# A three-helix minibinder against a Colwellia DUF3261 protein

The starting design was a 64-residue, three-helix minibinder set against the strands and loops of a DUF3261 domain-containing protein from Colwellia. Every structure and binding outcome here was predicted by a model, not measured in an assay.

Target sequence: MPVKIFSLILLLLLSGCARNQQTTNAEQQIAPQITIAEQVTLLLSKAPAQLVGQDFQHLLAINHQNKRYSVLMQVQISEPKVDVVAVSLQGIPLFEMASLADGTITSKSYVNLTAIEPAFIMADFQLVYWPITTLNTMLNGAIITEEKHGDALLRKVIANDKSVIKITITNTQVSFDHLTRNYQLLISPIES

Starting binder: SKRPLEFGLLFLILWRIKKENPGLISPAMKRVYERQKRKMKERGDDLTEEEIEEKADAYYRGRA

Predicted starting complex, target first:
């Protein structure tokens, strides 16, 4: 069985409060230390000052286990948090989340997301957009490097001398390849 | 960046949800919708409801 399926099924509420709702929403608070690959963690952090005030509207194409999903994401970066709202291209709300200044994630899911976990999406977003020097203070069990390859920037997350994540950044899109969990993201900005 | 066909895609989707399934609009989605509406107005793209509906219909027709 692929290990990735088990790691992607963490949408359960464990709170003991009696007020269970009849809606499909699941609300979670997730600690900032995210396991992004075997024995590799990323400690989420607040946005670098250069990104504060920016809005990103992304078309996110996800390929995992020969299945393709598309997500339209609005990301708003502010001093205290990074906010995300995600919907399908058909207009179905999928999830909302915020990464707080201490890296804690609050999230709310509208559907059962067996192949998509918001916390991993936030970690992937920071791996793409945070500076390398900051990311190397956030990683445990790996380093991240960045090199120019022609007109693109290539980031690699390297654990035990092997690439576990490869990120190719161009002017028009970002290609994110998780080499050990075998999923790919294609991130296309829609409006800036 | 000139992308007129991709103009306001998230706005059109949220507009359609708001019109046809208002019970699905969360406070966070409403904030995004209003922010996108303001950004469109600031750049001179203050479309009428009829124009928005035509763009939304064209979008969803292509996905049927």
């Amino acid at each position: 069985m692929p290990v990735k399926i088990f790691s992607l099924i963490l949408l359960l509420l464990l709170s003991g409060c009696a007020r269970n709702q009849q809606t499909t929403n699941a609300e979670q608070q997730i600690a900032p230390q995210i396991t992004i690959a075997e024995q590799v963690t990323l400690l989420l952090s607040k946005a670098p000052a250069q990104l504060v005030g920016q809005d990103f509207q992304h078309l996110l194409a996800i390929n995992h286990q020969n299945k393709r999903y598309s997500v339209l994401m609005q990301v708003q970066i502010s001093e205290p948090k990074v906010d995300v709202v995600a919907v399908s291209l058909q207009g179905i709300p999928l999830f909302e989340m915020a990464s707080l200044a201490d890296g804690t994630i609050t999230s709310k899911s509208y559907v059962n997301l067996t192949a998509i976990e918001p916390a991993f999406i936030m970690a992937d977003f920071q791996l793409v957009y945070w500076p390398i020097t900051t990311l190397n203070t956030m990683l445990n069990g790996a380093i991240i490097t960045e090199e120019k390859h022609g007109d693109a920037l290539l980031r690699k997350v390297i654990a035990n001398d092997k690439s576990v994540i490869k990120i190719t950044i161009t002017n028009t899109q970002v290609s994110f390849d998780h080499l050990t969990r075998n999923y790919q993201l294609l991130i296309s900005p829609i409006e800036s | 960046s000139k992308r007129p066909l991709e103009f306001g895609l998230l706005f059109l989707i949220l507009w359609r949800i708001k019109k046809e399934n208002p019970g699905l609009i969360s406070p966070a989605m409403k904030r995004v919708y209003e922010r996108q509406k303001r950004k469109m107005k600031e750049r001179g793209d203050d479309l009428t409801e009829e124009e928005i509906e035509e763009k939304a219909d064209a979008y969803y027709r292509g996905r049927a």

On helix 1, Leu9 and Leu10 rested on the target's strands around Leu72, while Ile13 and Ile17 followed its loop from Leu89 to Pro93. Binder Ser26 hydrogen-bonded to target Glu96 and Tyr110. Helix 2 brought Met29 against target Pro93 and Tyr110, and paired Arg35 and Lys39 with target Asp55. Helix 3 reached target Leu89 and Gln90.

Each candidate carried mutations to the binder and was compared with the best design so far.

## The center of the interface

Given Leu10His and Ile17Gln in helix 1 with Ala28Asn in helix 2, the model expected greatly diminished binding. The original residues had touched target Leu72, Pro93 and Glu96, respectively, and the candidate could not be placed reliably. Making nonpolar contacts polar probably hurt, though no single mutation could be blamed.

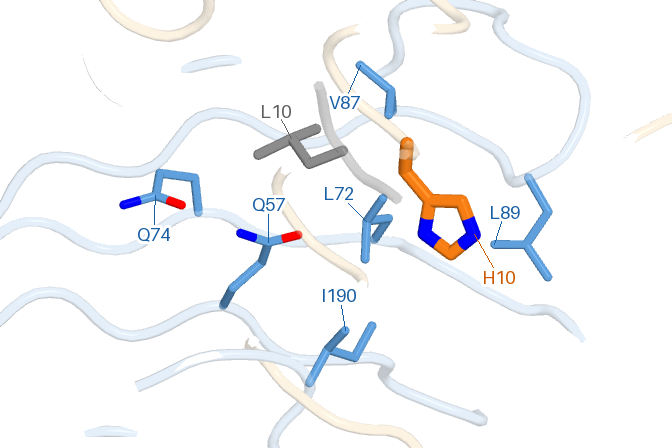
Leu10His overlaid on the earlier pose near target Gln57, Leu72 and Gln74, with the old side chain gray, the new one orange and target residues blue. These views use one predicted model apiece and draw its polar contacts as dashes; the description keeps to bonds found in a majority of the models.

The Leu10Glu candidate was seemingly a much weaker binder in the model. Leucine had nestled among target Gln57, Leu72 and Gln74, whereas glutamate left the pose uncertain. Burying a charge without a partner is costly, which likely explains the loss.

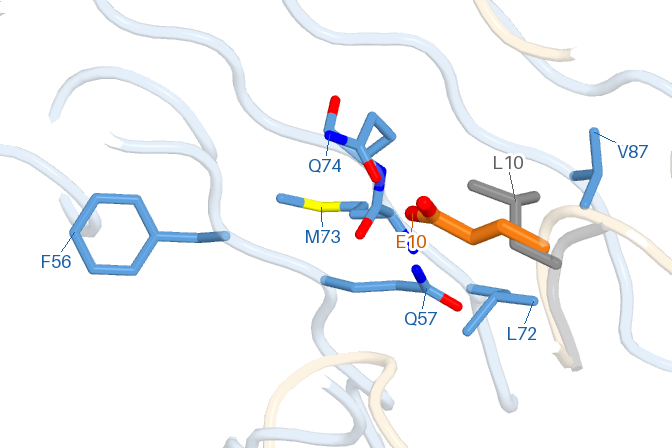
Leu10Glu overlaid on the earlier pose, beside target Gln57, Leu72 and Gln74.

In this model, Met29Glu appeared to leave the binder far worse at binding. The helix 2 methionine had lain against the rings of target Pro93 and Tyr110, and no dependable pose survived its replacement. A carboxylate presumably suited those rings poorly, especially with target Glu96 nearby.

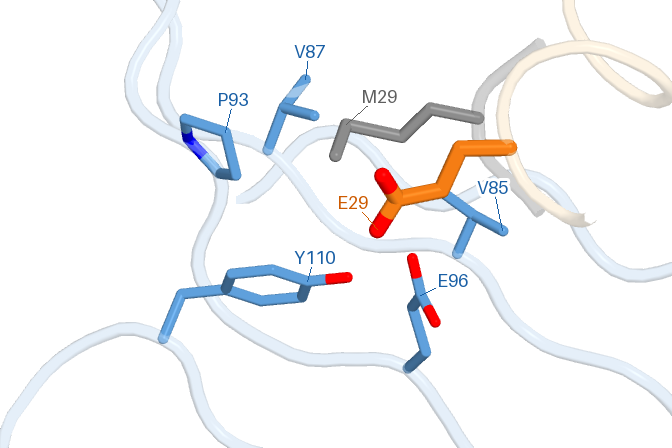
Met29Glu overlaid on the earlier pose, near target Pro93, Glu96 and Tyr110.

Next came Leu9Asn in helix 1 with Arg43Tyr in helix 2, and predicted binding worsened. The model was unsure where this candidate sat. Leu9 had touched target Leu72 while Arg43 had no consistent partner, making the lost hydrophobic contact the likelier cause.

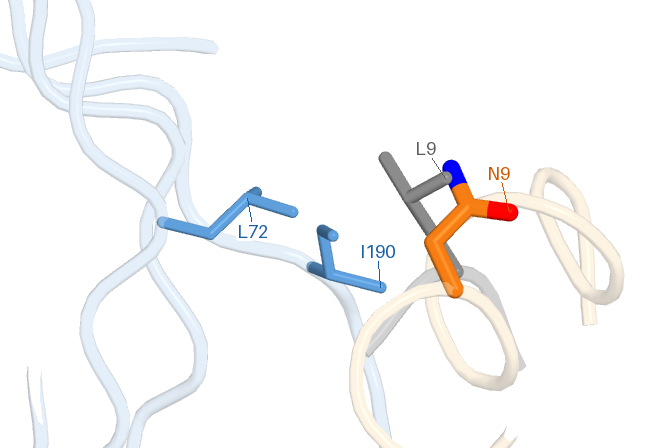
Leu9Asn with target Leu72 and Ile190.

## The binder's N-terminal end

Versus the best design so far, Glu6Thr was predicted to bind about equally well. This helix 1 glutamate had only grazed target Ile190, and threonine made no lasting contact. Elsewhere, binder Arg35 gained a hydrogen bond to target Gln76, and binder Tyr60 left target Gln90.

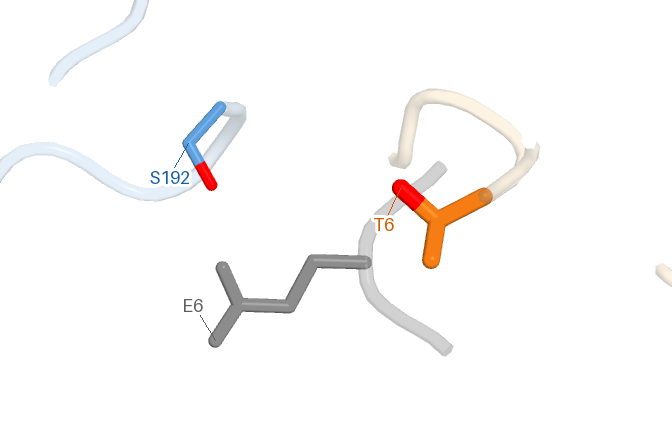
Glu6Thr near target Ser192, with the old binder overlaid on the new pose.

For Arg3Lys, in the opening loop, the computed verdict was neutral. Both side chains are positive and neither engaged the target, although binder Ile13 picked up target Gly91.

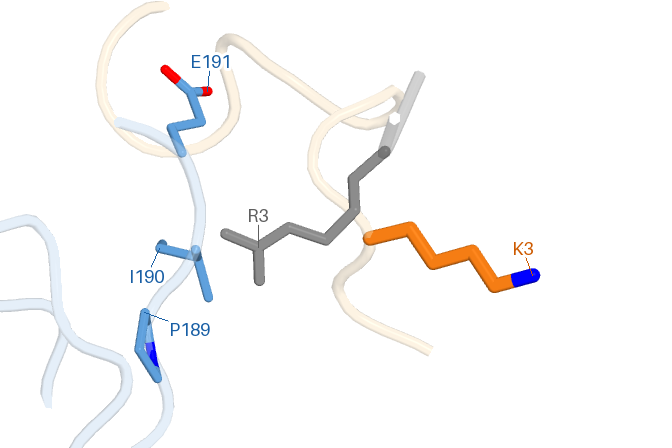
Arg3Lys with target Pro189, Ile190 and Glu191.

## The helices against the strands

Given Ala28Leu and Lys39Arg, both in helix 2, the model expected diminished binding. Alanine had sat against target Glu96 and lysine had paired with target Asp55, but the new arrangement was uncertain. Leucine may have been too bulky, though arginine's part could not be separated.

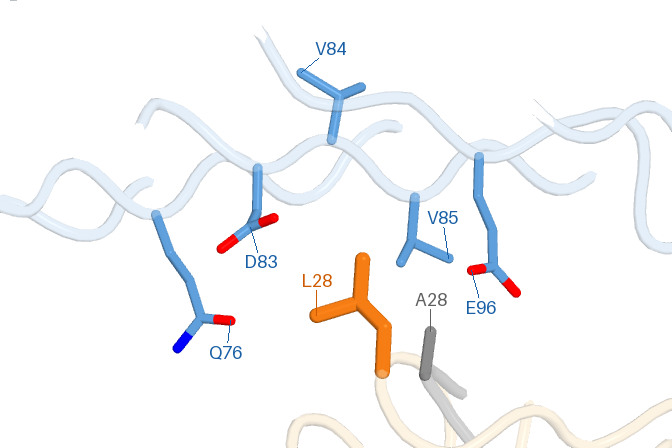
Ala28Leu near target Asp83, Val85 and Glu96.

Modelled with the target, the candidate carrying Leu10Phe and Tyr59Phe seemed no different as a binder. Phe10 kept target Leu72 and Gln74, gave up Gln57 and reached Met73, Val85 and Val87, suggesting room for a larger hydrophobic group. On helix 3, removing tyrosine's hydroxyl cost the hydrogen bond to the backbone of target Leu89. The effects may have cancelled or both been small, and the starting design stayed.

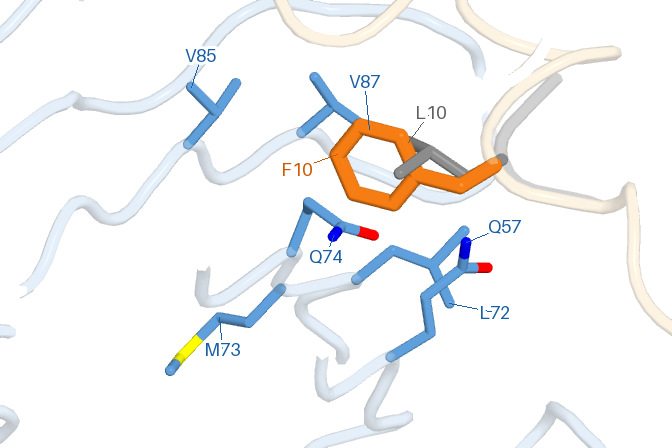
Leu10Phe among target Leu72, Met73, Gln74, Val85 and Val87.

## The rim of the interface

In the model, Glu6Pro appeared to leave the binder better at binding, and it became the best design so far. Proline lost glutamate's faint touch on target Ile190. Binder Ile13 gained target Gly91 and binder Arg35 bonded to target Gln76, but each had also happened in neutral candidates. Since threonine had not helped, losing the charge seemed insufficient. Proline, which often suits a helix's first turn, may have steadied helix 1.

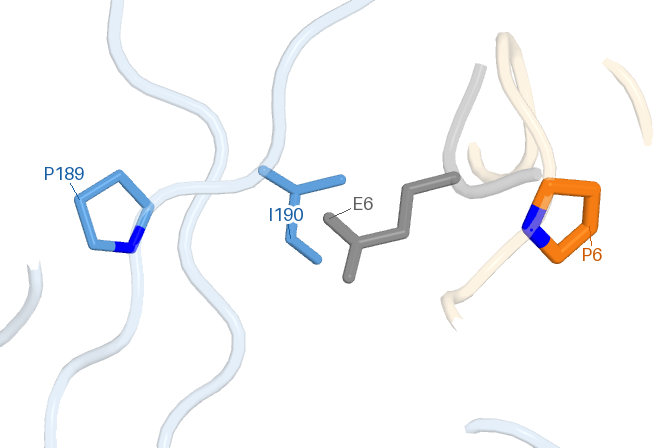
Glu6Pro beside target Pro189 and Ile190.

Ile17Leu, Arg43Glu and Tyr60Phe followed, one in each helix, and predicted binding worsened sharply. Leu17 kept target Pro93 but lost Gly91, Phe60 still met target Gln90, and position 43 remained unengaged. These modest shifts did not explain so large a drop.

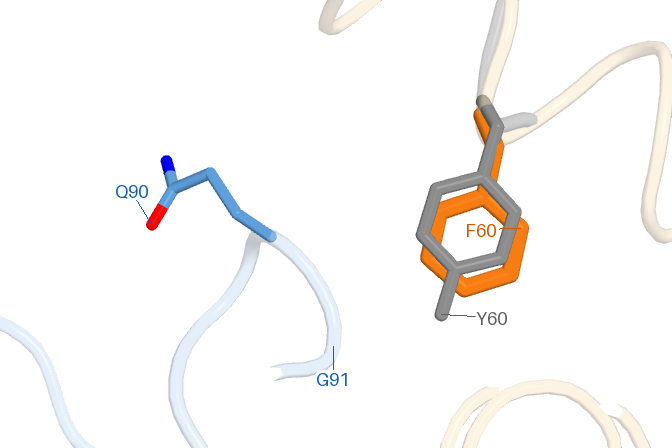
Tyr60Phe near target Gln90 and Gly91, with the old binder overlaid on the new pose.

## Around target Asp55 and Gln74

Versus the best design so far, Gln36Arg with Asp45Glu was predicted to bind better, and both were carried forward. On helix 2, Gln36 had by then only brushed target Gln57 and Gln74. Arginine lay along Gln57, hydrogen-bonded to Gln74 and formed salt bridges with target Asp55 and Glu191, although binder Lys39 lost Asp55 and binder Leu10 lost Gln57. Loop position 45 stayed clear of the target, so the long, positive arginine was the probable contributor.

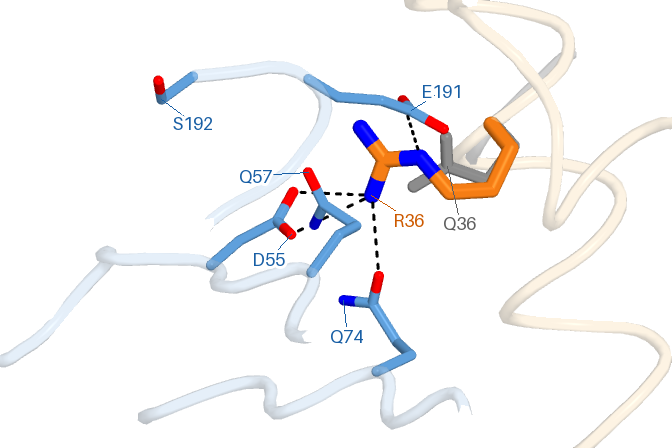
Gln36Arg among target Asp55, Gln57, Gln74 and Glu191.

For Leu9Phe with Arg36Thr, the computed verdict was strongly unfavorable. Phe9 added target Gln57 and Ile190 to its Leu72 contact. The short, neutral threonine, however, traded all of arginine's interactions for a hydrogen bond to target Gln76, which binder Arg35 lost. Extra hydrophobic contact apparently could not compensate, though phenylalanine may itself have fitted badly.

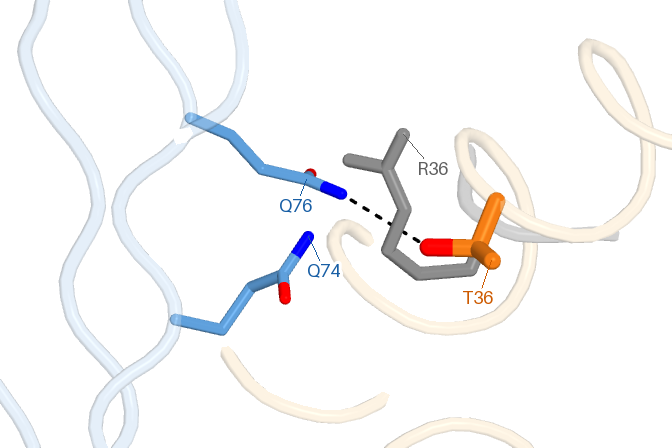
Arg36Thr near target Gln74 and Gln76, with the old binder overlaid on the new pose.

## The two ends of the binder

Given Arg3Lys, Gly8Met and Arg63Gln, the model expected improved binding, and all three were kept. Lys3, earlier neutral alone, still touched nothing. Gly8's backbone hydrogen bond to target Glu191 disappeared, but methionine favors a helix more than glycine does. On helix 3, Gln63 replaced a glancing contact with target Leu89 with a hydrogen bond to Gln90. Either effect could have helped.

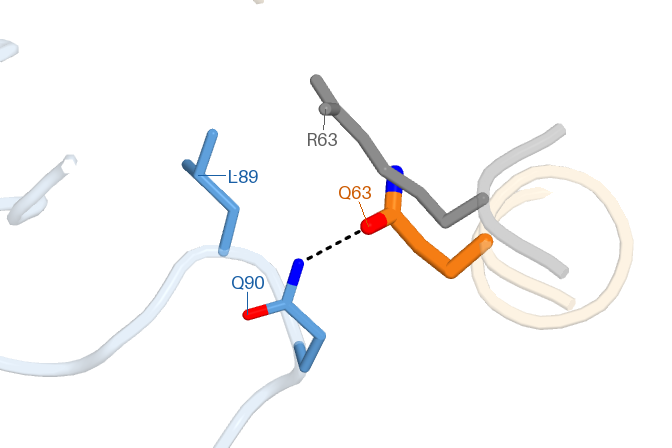
Arg63Gln beside target Leu89 and Gln90.

The candidate with Phe7Tyr and Leu9Ile, both in helix 1, was seemingly a stronger binder in the model and became the best design so far. Phe7 had touched target Glu191 and Ser192 and bonded through its backbone to Gln57, whereas tyrosine only skimmed that area. Ile9 retained target Leu72. Meanwhile, binder Arg43 reached target Glu191 and hydrogen-bonded to the backbone of Ser192, so the gain may have been indirect.

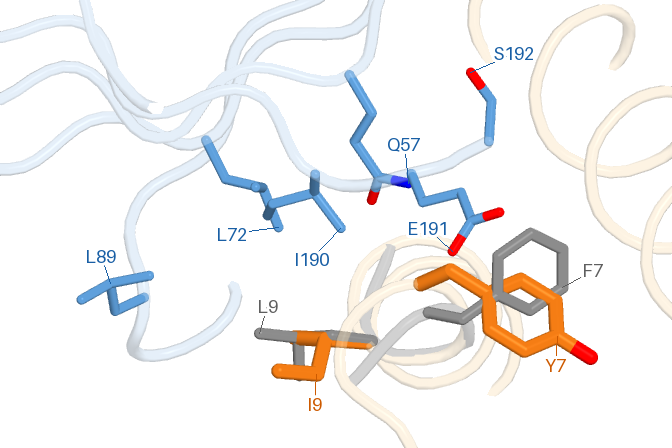
Phe7Tyr and Leu9Ile near target Gln57, Leu72, Glu191 and Ser192.

## The valine patch and the binder's outer surface

In this model, Ile13Gln with Lys39Arg appeared to leave the binder much worse at binding. No trustworthy pose emerged. Ile13 had covered target Val87 and Gly91, while Lys39 was only loosely touching target Asp55 and Ser192. A polar amide on that nonpolar patch was the natural suspect, but Lys39Arg had also featured in an earlier loss.

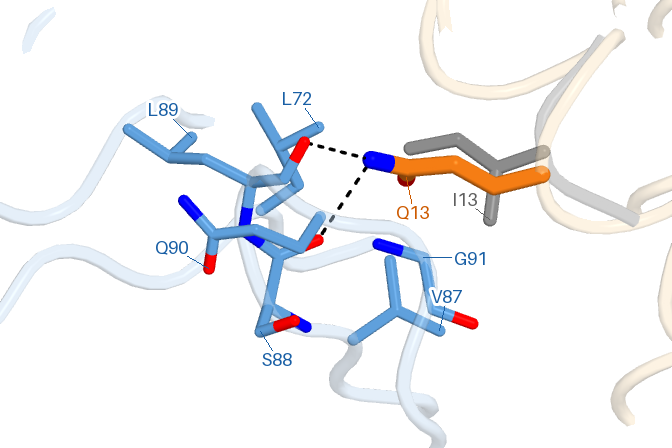
Ile13Gln near target Val87, Leu89 and Gly91.

Then came Phe11Tyr, Val32Ala and Tyr60Leu, one per helix, and predicted binding held. Position 11 stayed off the target. The smaller Ala32 kept target Val85 but lost Gln74, while Leu60 met target Gln90 more fully than tyrosine had. Other contacts came and went, perhaps balancing out, and the mutations were not kept.

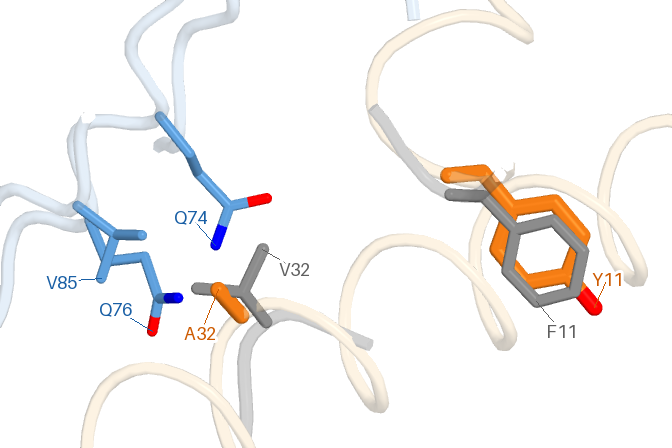
Val32Ala and Phe11Tyr, shown with target Gln74, Gln76 and Val85.

Versus the best design so far, Pro4Ile in the opening loop with Glu20Asp in helix 1 was predicted to bind about as well. Neither position held a contact before or after, and neither mutation was adopted.

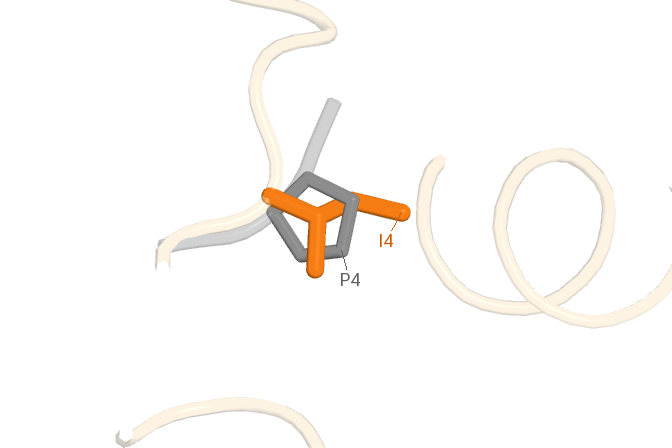
Pro4Ile, with no target residue close enough to draw.

## The whole interface

The overall best design carried Arg3Lys, Glu6Pro, Phe7Tyr, Gly8Met, Leu9Ile, Gln36Arg, Asp45Glu and Arg63Gln. It had a confidently modelled interface and was predicted to bind far better than the start.

Final binder: SKKPLPYMILFLILWRIKKENPGLISPAMKRVYERRKRKMKERGEDLTEEEIEEKADAYYRGQA

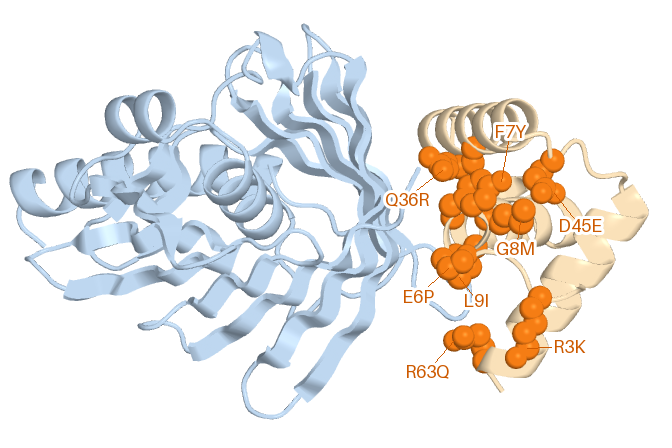
The final complex, with the target pale blue, the binder pale orange and side chains that differ from the start as orange spheres.

The predictions favored a hydrophobic center: leucine or isoleucine at binder position 9 against target Leu72, leucine or possibly phenylalanine at 10, isoleucines at 13 and 17 along target Val87, Gly91 and Pro93, and methionine at 29 against target Pro93 and Tyr110. Glutamate at 10 or 29 was enough alone to cause a large predicted loss, and candidates with polar residues at 9, 13 or 17 also fared poorly.

Around that center, they favored long, positive side chains on helix 2. In the final model, binder Arg35 paired with target Asp55, Arg36 hydrogen-bonded to target Gln74, and Arg43 paired with target Glu191. Positive charge did not suit every spot, as binder Arg31 sat near the like charge of target Lys81. Binder Ser26 kept its hydrogen bonds to target Glu96 and Tyr110, as did Tyr59 to the backbone of target Leu89.

For this target, then, the predictions favored keeping the center nonpolar, retaining the arginines at 36 and 43, and placing proline at 6, near the start of helix 1. They argued for caution with a larger residue at 28 or arginine at 39, though neither was tested alone.